The target was a CdiI immunity protein domain-containing protein from Bacillales, possibly represented here by a single domain. Its binding site combined helical surface with adjoining loops and presented a mixture of aromatic, polar and charged side chains.

Target sequence: MKKNASLKHKYMEQEVSYENLKYFIESYFNWSMDFADLENLIEEFKSRELPAYVEGLTQEIEVINELKNWDNVQEFVYLYGQRNLNIKKIECIIELLLTKLHGDK

Starting sequence of the 84-residue minibinder: SPYAGLSPEEQIEAEIQRLLRRYGIIFEYNIKKHEQGKGSLQELAEMIKGIMQDIEKKVKEKPAYQKVYDAYKEKYEKVKALAQ

In silico complex, binder last:
Amino acid sequence: MKKNASLKHKYMEQEVSYENLKYFIESYFNWSMDFADLENLIEEFKSRELPAYVEGLTQEIEVINELKNWDNVQEFVYLYGQRNLNIKKIECIIELLLTKLHGDK
Amino acid sequence: SPYAGLSPEEQIEAEIQRLLRRYGIIFEYNIKKHEQGKGSLQELAEMIKGIMQDIEKKVKEKPAYQKVYDAYKEKYEKVKALAQ
Repeated sequence: MKKNASLKHKYMEQEVSYENLKYFIESYFNWSMDFADLENLIEEFKSRELPAYVEGLTQEIEVINELKNWDNVQEFVYLYGQRNLNIKKIECIIELLLTKLHGDK
Repeated sequence: SPYAGLSPEEQIEAEIQRLLRRYGIIFEYNIKKHEQGKGSLQELAEMIKGIMQDIEKKVKEKPAYQKVYDAYKEKYEKVKALAQ
């Protein structure tokens, strides 16, 4: 309905907590990890975490992909990963997460 | 929230366990990186020292986090000894 479509940056961000993305960034993709290892780190997450957490992250990534709220994701990665990545790299991260979380049933 | 339905005491314990898991993953990744010749145990020791400083701030606010500090200090001492 209109509510989901009208929840631009403000309400959609507030309605989804992104706790699984926060955990992923803090644990698997913080400043100590190389960007080149991201694909392998996503696979580690998928293999180590309970299915409910993997599905939770998948749902969060789907919302991000729908909203295209790259500036908010950039801030998230800065806050919880201590990483200053440009928007192109932020898009790359989300695209890779989307592909890996959906593609490996 | 991942803490929904938990008492305040249970929420603190869940957060402690999540922190322990997070730091364990970071430790394992960087040990593997060193084993592959891509990082040094000295760099790992410095990273762990930084994490301990962050945990110290949490302990000052909530003493229950002391066990996170204690667990990570043990890992730090092991890495530091190996870095000799």

The binder's first helix made most of the starting contacts, while its second met target Trp31. Each step applied one swap to the running best and was judged against it. All structures and effects described here were predicted by computation, and none was checked by experiment.

The first step, Y29K, replaced a first-helix tyrosine that lay against target Met33, Asp37 and Leu41 and hydrogen-bonded to Asp37 and the backbone of Asp34. The swap is expected to hurt badly. No reliable binding pose emerged, suggesting that a positive charge near these acidic residues could not replace the ring and its hydroxyl.

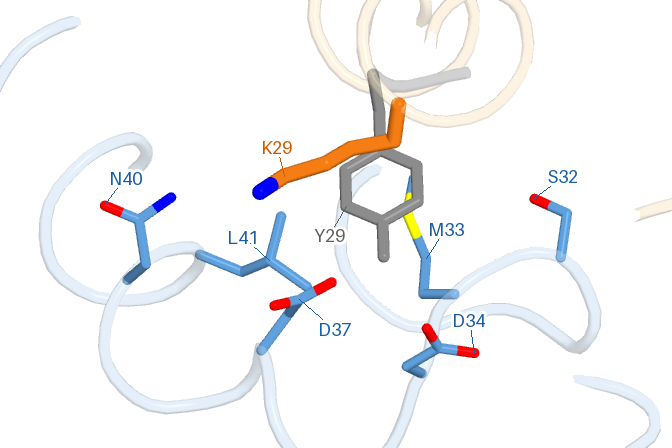
Y29K near target Met33, Asp34, Asp37 and Leu41, with the old side chain in gray, the new one in orange and target residues in blue. The close-ups each come from a single predicted structure, whose polar contacts are dashed; the discussion ignores those that don't recur across predictions.

Y29Q exchanged the same tyrosine, with its packing and hydrogen bonds, for a neutral amide. This too is expected to hurt, though less severely, and the starting design stayed in place. The complex was again uncertain; glutamine can donate hydrogen bonds, but probably lacked the reach and flat surface of tyrosine.

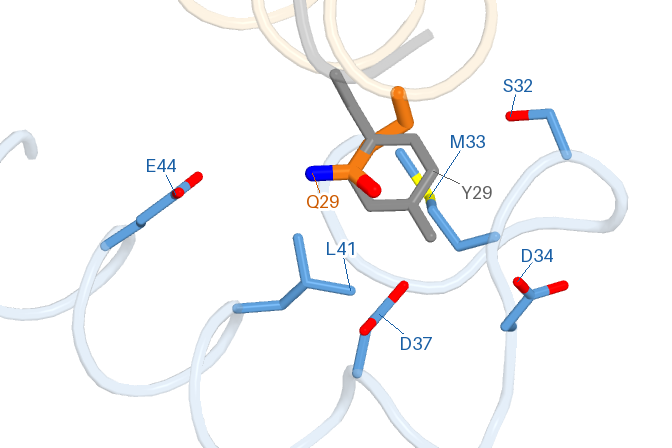
Y29Q with target Met33, Asp34, Asp37 and Leu41.

I26Q altered a first-helix isoleucine that only grazed target Glu26, Ser27, Asn30, Ser32 and Met33. It is expected to help, and the variant became the running best. The glutamine hydrogen-bonded to target Asn30 and Ser32, while binder Ile51 gained contact with target Trp31 and binder Lys33 lost its bond to the target Ser32 backbone. An amide apparently suited this polar patch, where a hydrocarbon side chain could offer no hydrogen bonds.

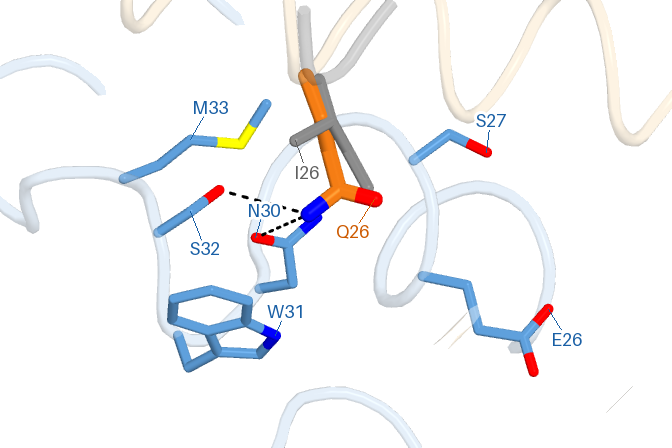
I26Q among target Ser27, Asn30, Ser32 and Met33.

Q26Y then put tyrosine in place of the glutamine bonded to target Asn30 and Ser32. The change is expected to hurt greatly, so Gln26 was retained. The binder could no longer be placed with confidence, perhaps because a rigid ring was too large for the space beside the target loop.

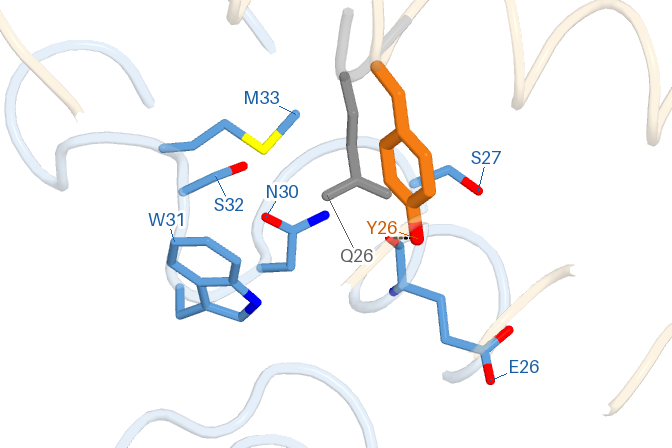
Q26Y beside target Asn30, Trp31, Ser32 and Met33.

On the second helix, M47K replaced a methionine resting on target Trp31 and Ser32. This swap is expected to help and was carried forward with I26Q. Lysine kept both contacts and added a hydrogen bond to the Ser32 backbone. Binder Gln26 also settled against target Ser32 and Met33, and binder Lys33 formed a salt bridge with target Asp37. The lysine's hydrocarbon stem probably stood in for methionine while its amine supplied a polar anchor.

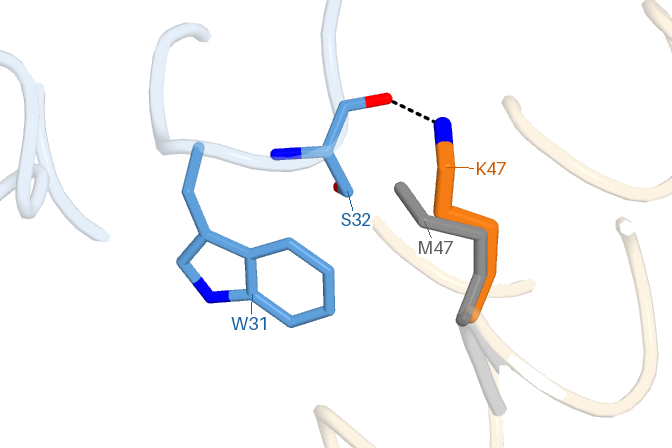
M47K with target Trp31 and Ser32.

R22L removed a first-helix arginine that lay across target Glu26 and Ser27 and hydrogen-bonded to the Glu26 backbone. Leucine is expected to hurt considerably here. It touched target Tyr23 and Ser27 but left Glu26 behind, and binder Asp54 lost a hydrogen bond to target Gln82. Nonpolar contact seemed a poor substitute for a long, positively charged donor beside an acidic residue.

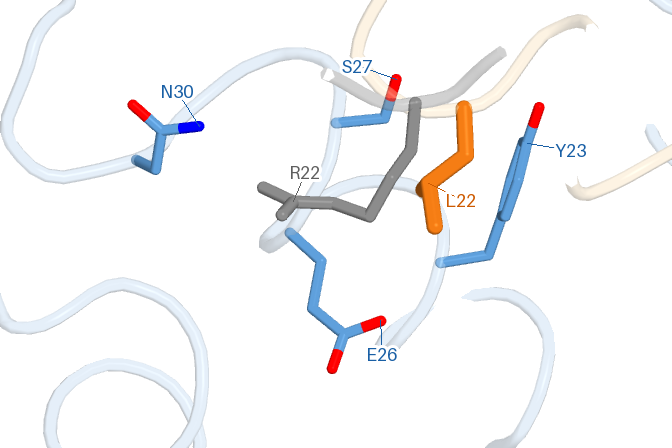
R22L near target Tyr23, Glu26 and Ser27.

D54E lengthened the second-helix aspartate that bonded to target Gln82. It is expected to make little difference and was not adopted. Glutamate hydrogen-bonded to both target Trp31 and Gln82, but the cost of ordering a more flexible side chain may have offset the added bond.

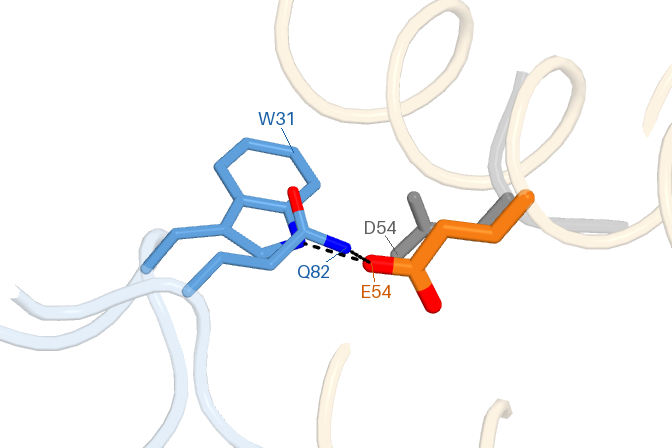
D54E with target Trp31 and Gln82.

One turn back along that helix, G50W replaced a glycine that made only glancing contact with target Trp31. This step is expected to hurt severely. Although the two tryptophans packed together, binder Gln26 lost its hold on target Ser32 and bonded to the target Glu26 backbone instead, and binder Arg21 lost a hydrogen bond to target Tyr23. The rigid, bulky ring probably shifted the fit of the first helix.

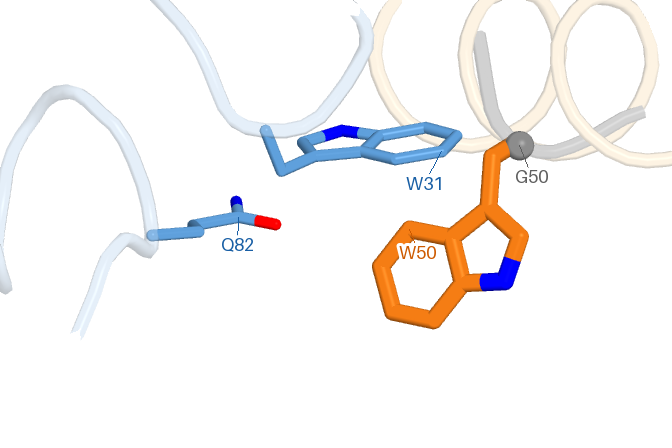
G50W beside target Trp31 and Gln82.

R18Y changed a first-helix arginine that scarcely reached target Tyr23. Tyrosine is expected to help, and it joined I26Q+M47K in the running best. It packed against target Tyr23 and hydrogen-bonded to target Glu26, while binder Ile51 regained a contact with target Trp31 that had lapsed with M47K. The likely advantage was that one side chain could serve both an aromatic and an acidic neighbor.

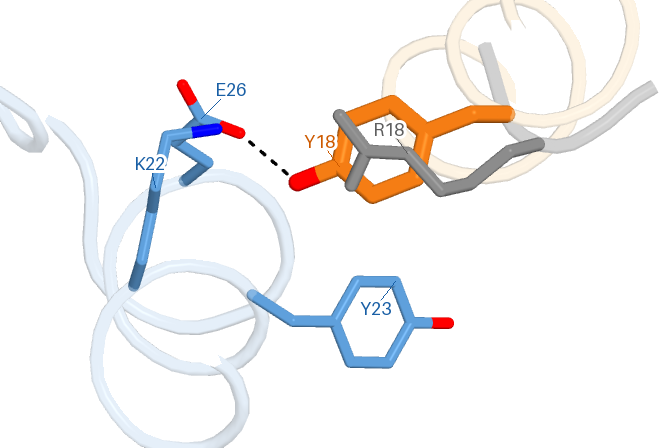
R18Y with target Lys22, Tyr23 and Glu26.

R22Y made the same exchange one turn along, at the arginine that contacted target Ser27 and bonded to the backbone of target Glu26. Here the swap is expected to hurt badly. It yielded no trustworthy pose to inspect, but together with R22L it suggested that this position depended on arginine's charge and flexible reach.

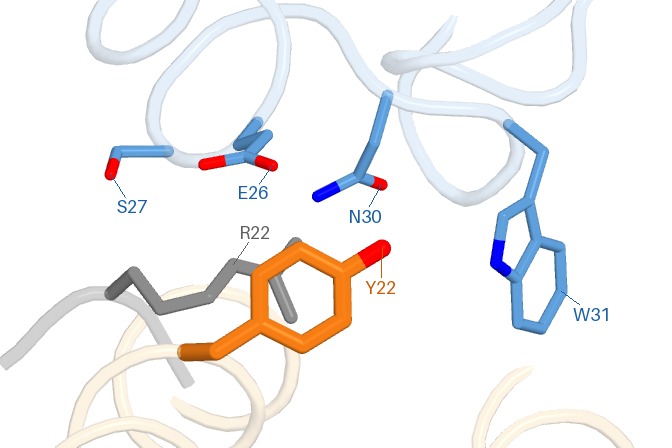
R22Y near target Glu26, Ser27, Asn30 and Trp31.

Y29F removed only the hydroxyl from the tyrosine bonded to target Asp37 and the Asp34 backbone. Even this small change is expected to hurt greatly. The ring still lay against target Met33, Asp37 and Leu41 and also met Asn40, but its hydrogen bonds were gone, as was the bond from binder Asn30 to target Ser32. New salt bridges elsewhere did not compensate, which pointed to the hydroxyl as an important anchor.

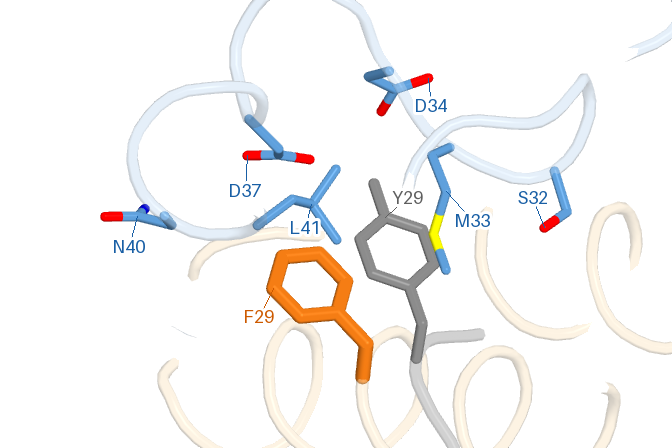
Y29F among target Met33, Asp34, Asp37, Asn40 and Leu41.

I51A trimmed the second-helix isoleucine that leaned on target Trp31. No appreciable effect is expected, and Ile51 stayed. Alanine hardly reached the ring, so this particular packing contact probably contributed little.

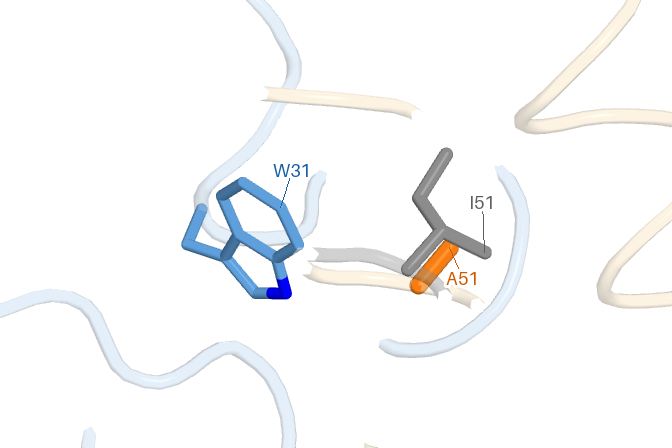
I51A next to target Trp31.

I25V shortened a first-helix isoleucine seated against target Ser27 and Tyr28. The loss of one carbon is expected to hurt substantially. Valine kept Tyr28 but touched target Arg48 in place of Ser27. Binder Tyr18 and Arg22 both lost their hydrogen bonds to target Glu26, although Arg22 gained a salt bridge to it. Isoleucine may therefore have set the spacing on which its neighbors relied.

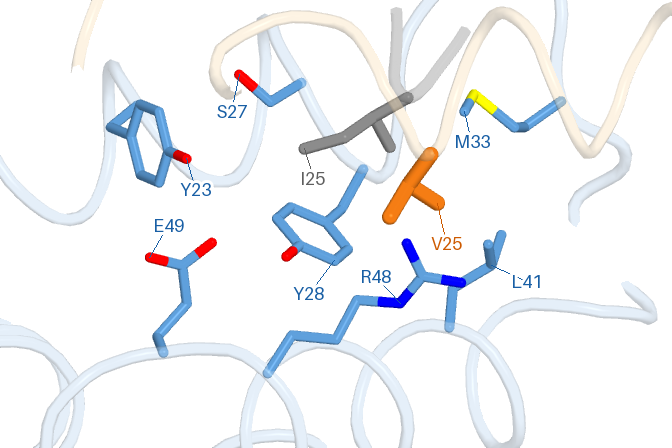
I25V with target Tyr23, Ser27, Tyr28 and Arg48.

R21M replaced a first-helix arginine that hydrogen-bonded to target Tyr23 and formed a salt bridge with target Glu49, while sitting near the like charge of target Arg48. Methionine is expected to hurt. It merely rested against Tyr23, and the loss of all polar bonding presumably outweighed any relief from repulsion.

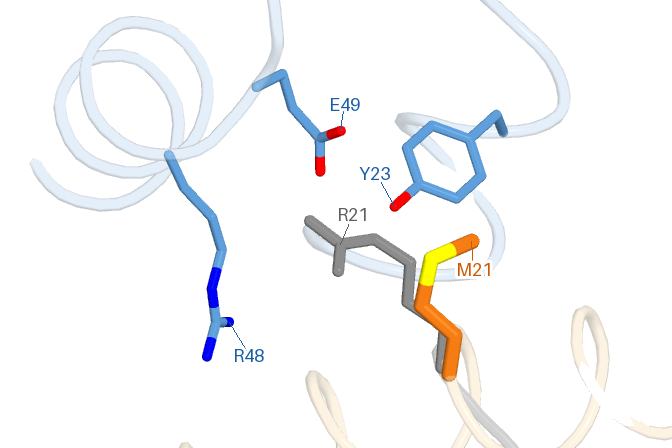
R21M near target Tyr23, Arg48 and Glu49.

E61D shortened a second-helix glutamate that had no lasting contact with the target. It is nevertheless expected to hurt. Aspartate made no steady contact either, yet binder Tyr18, Arg22 and Lys47 lost interactions with target Glu26, Ser27 and Ser32, respectively. No direct contact explained this, though aspartate's weaker tendency to form helices may have played a part.

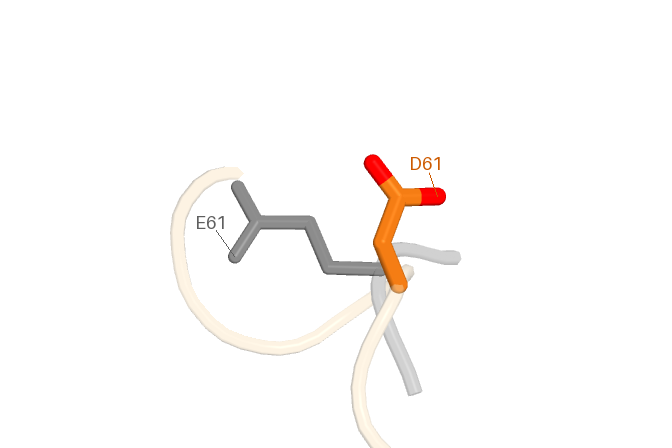
E61D, with the old binder laid onto the new pose and no target residue close enough to be drawn.

N30G deleted a first-helix side chain that hydrogen-bonded to target Ser32. The swap is expected to hurt sharply. Glycine made no stable contact, and binder Asp54 lost the hydrogen bond it made by this stage to target Trp31. Both the missing amide and the flexibility of glycine within a helix could have contributed.

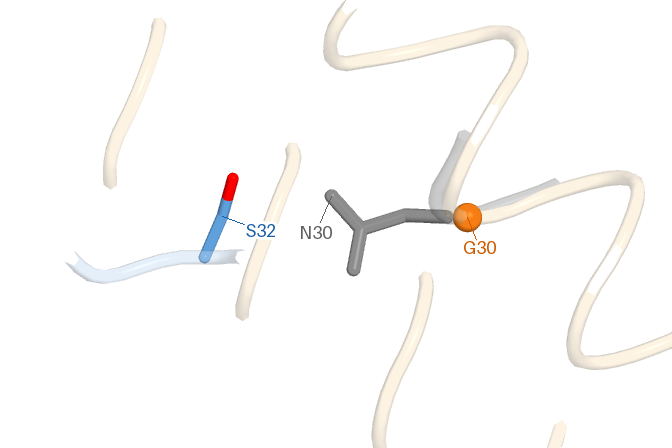
N30G beside target Ser32.

K33H altered the first-helix lysine that formed salt bridges with target Asp34 and Asp37. It is expected neither to help nor to hurt, and lysine was kept. Histidine only brushed the two aspartates, implying that the bridges added little, as is common for charge pairs exposed to water.

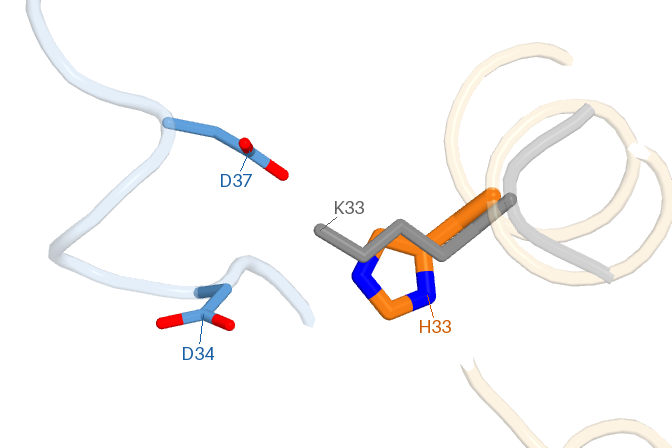
K33H with target Asp34 and Asp37.

G50M returned to the second-helix glycine at the fringe of target Trp31. The expected effect is negligible, and the running best was unchanged. Methionine lay against Trp31, but binder Lys47 lost its packing with target Ser32 and binder Asp54 its bond to Trp31. A flexible chain seemed to fit where tryptophan had not, while only trading one contact for others.

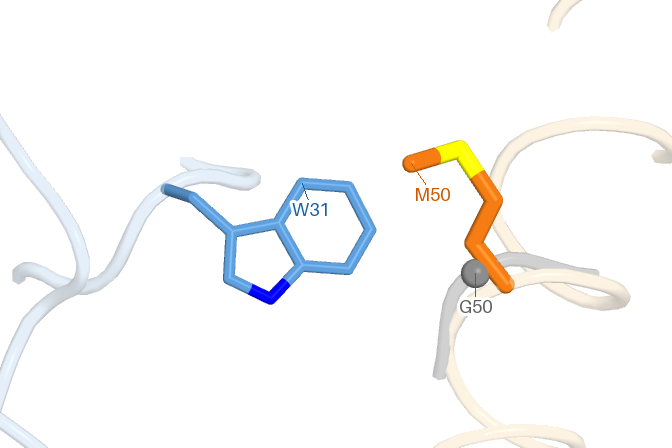
G50M next to target Trp31.

R21N placed a short amide at the arginine that engaged target Tyr23 and Glu49 near Arg48. This is expected to leave binding about the same, and it was not carried forward. Asparagine kept the hydrogen bond to Tyr23 without the salt bridge, and binder Ile25 gained contact with target Arg48. Set beside R21M, the result suggested that the bond to Tyr23 mattered more than the charge.

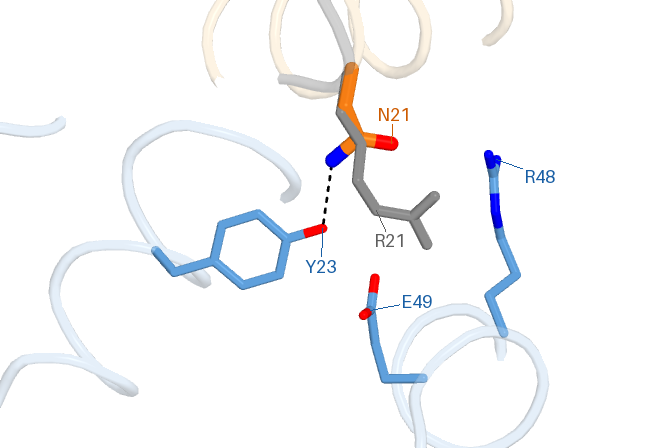
R21N near target Tyr23, Arg48 and Glu49.

The best design overall was R18Y+I26Q+M47K, which was predicted to be far better than the start and had a confidently modelled interface.

Final sequence: SPYAGLSPEEQIEAEIQYLLRRYGIQFEYNIKKHEQGKGSLQELAEKIKGIMQDIEKKVKEKPAYQKVYDAYKEKYEKVKALAQ

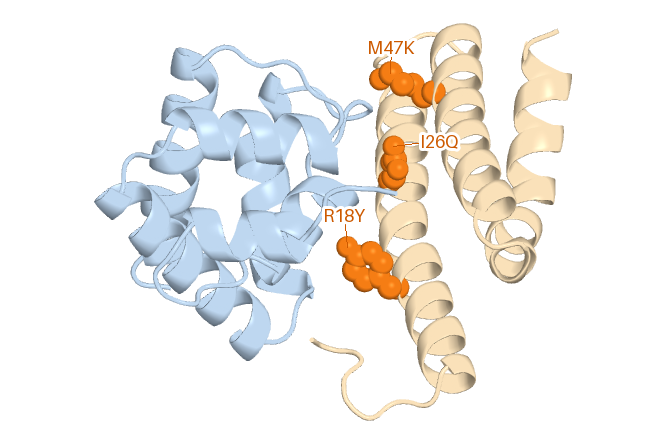
The whole final complex, with the target in pale blue, the binder in pale orange and the side chains that differ from the start as orange spheres.

Taken together, the predictions favored a binder whose first helix combined close packing with well-placed hydrogen bonds. Binder Tyr29 needed its hydroxyl for target Asp34 and Asp37, Arg22 supplied a long cationic donor beside target Glu26, and Ile25 provided a closely sized hydrophobic contact with target Ser27 and Tyr28. Amides at binder positions 26 and 30 suited the target loop around Ser32, as did lysine at position 47 on the second helix, while tyrosine at position 18 matched target Tyr23 and Glu26. Position 21 appeared to need a hydrogen-bonding partner for target Tyr23, whether charged or neutral.

Binder positions 33, 51 and 54 tolerated the single swap tried at each, and position 50 accepted methionine. The predictions disfavored bulky rings at positions 22, 26 and 50, the removal of hydrogen-bonding groups at 21, 22, 29 and 30, and even modest shortening at 25 or, away from the interface, at 61.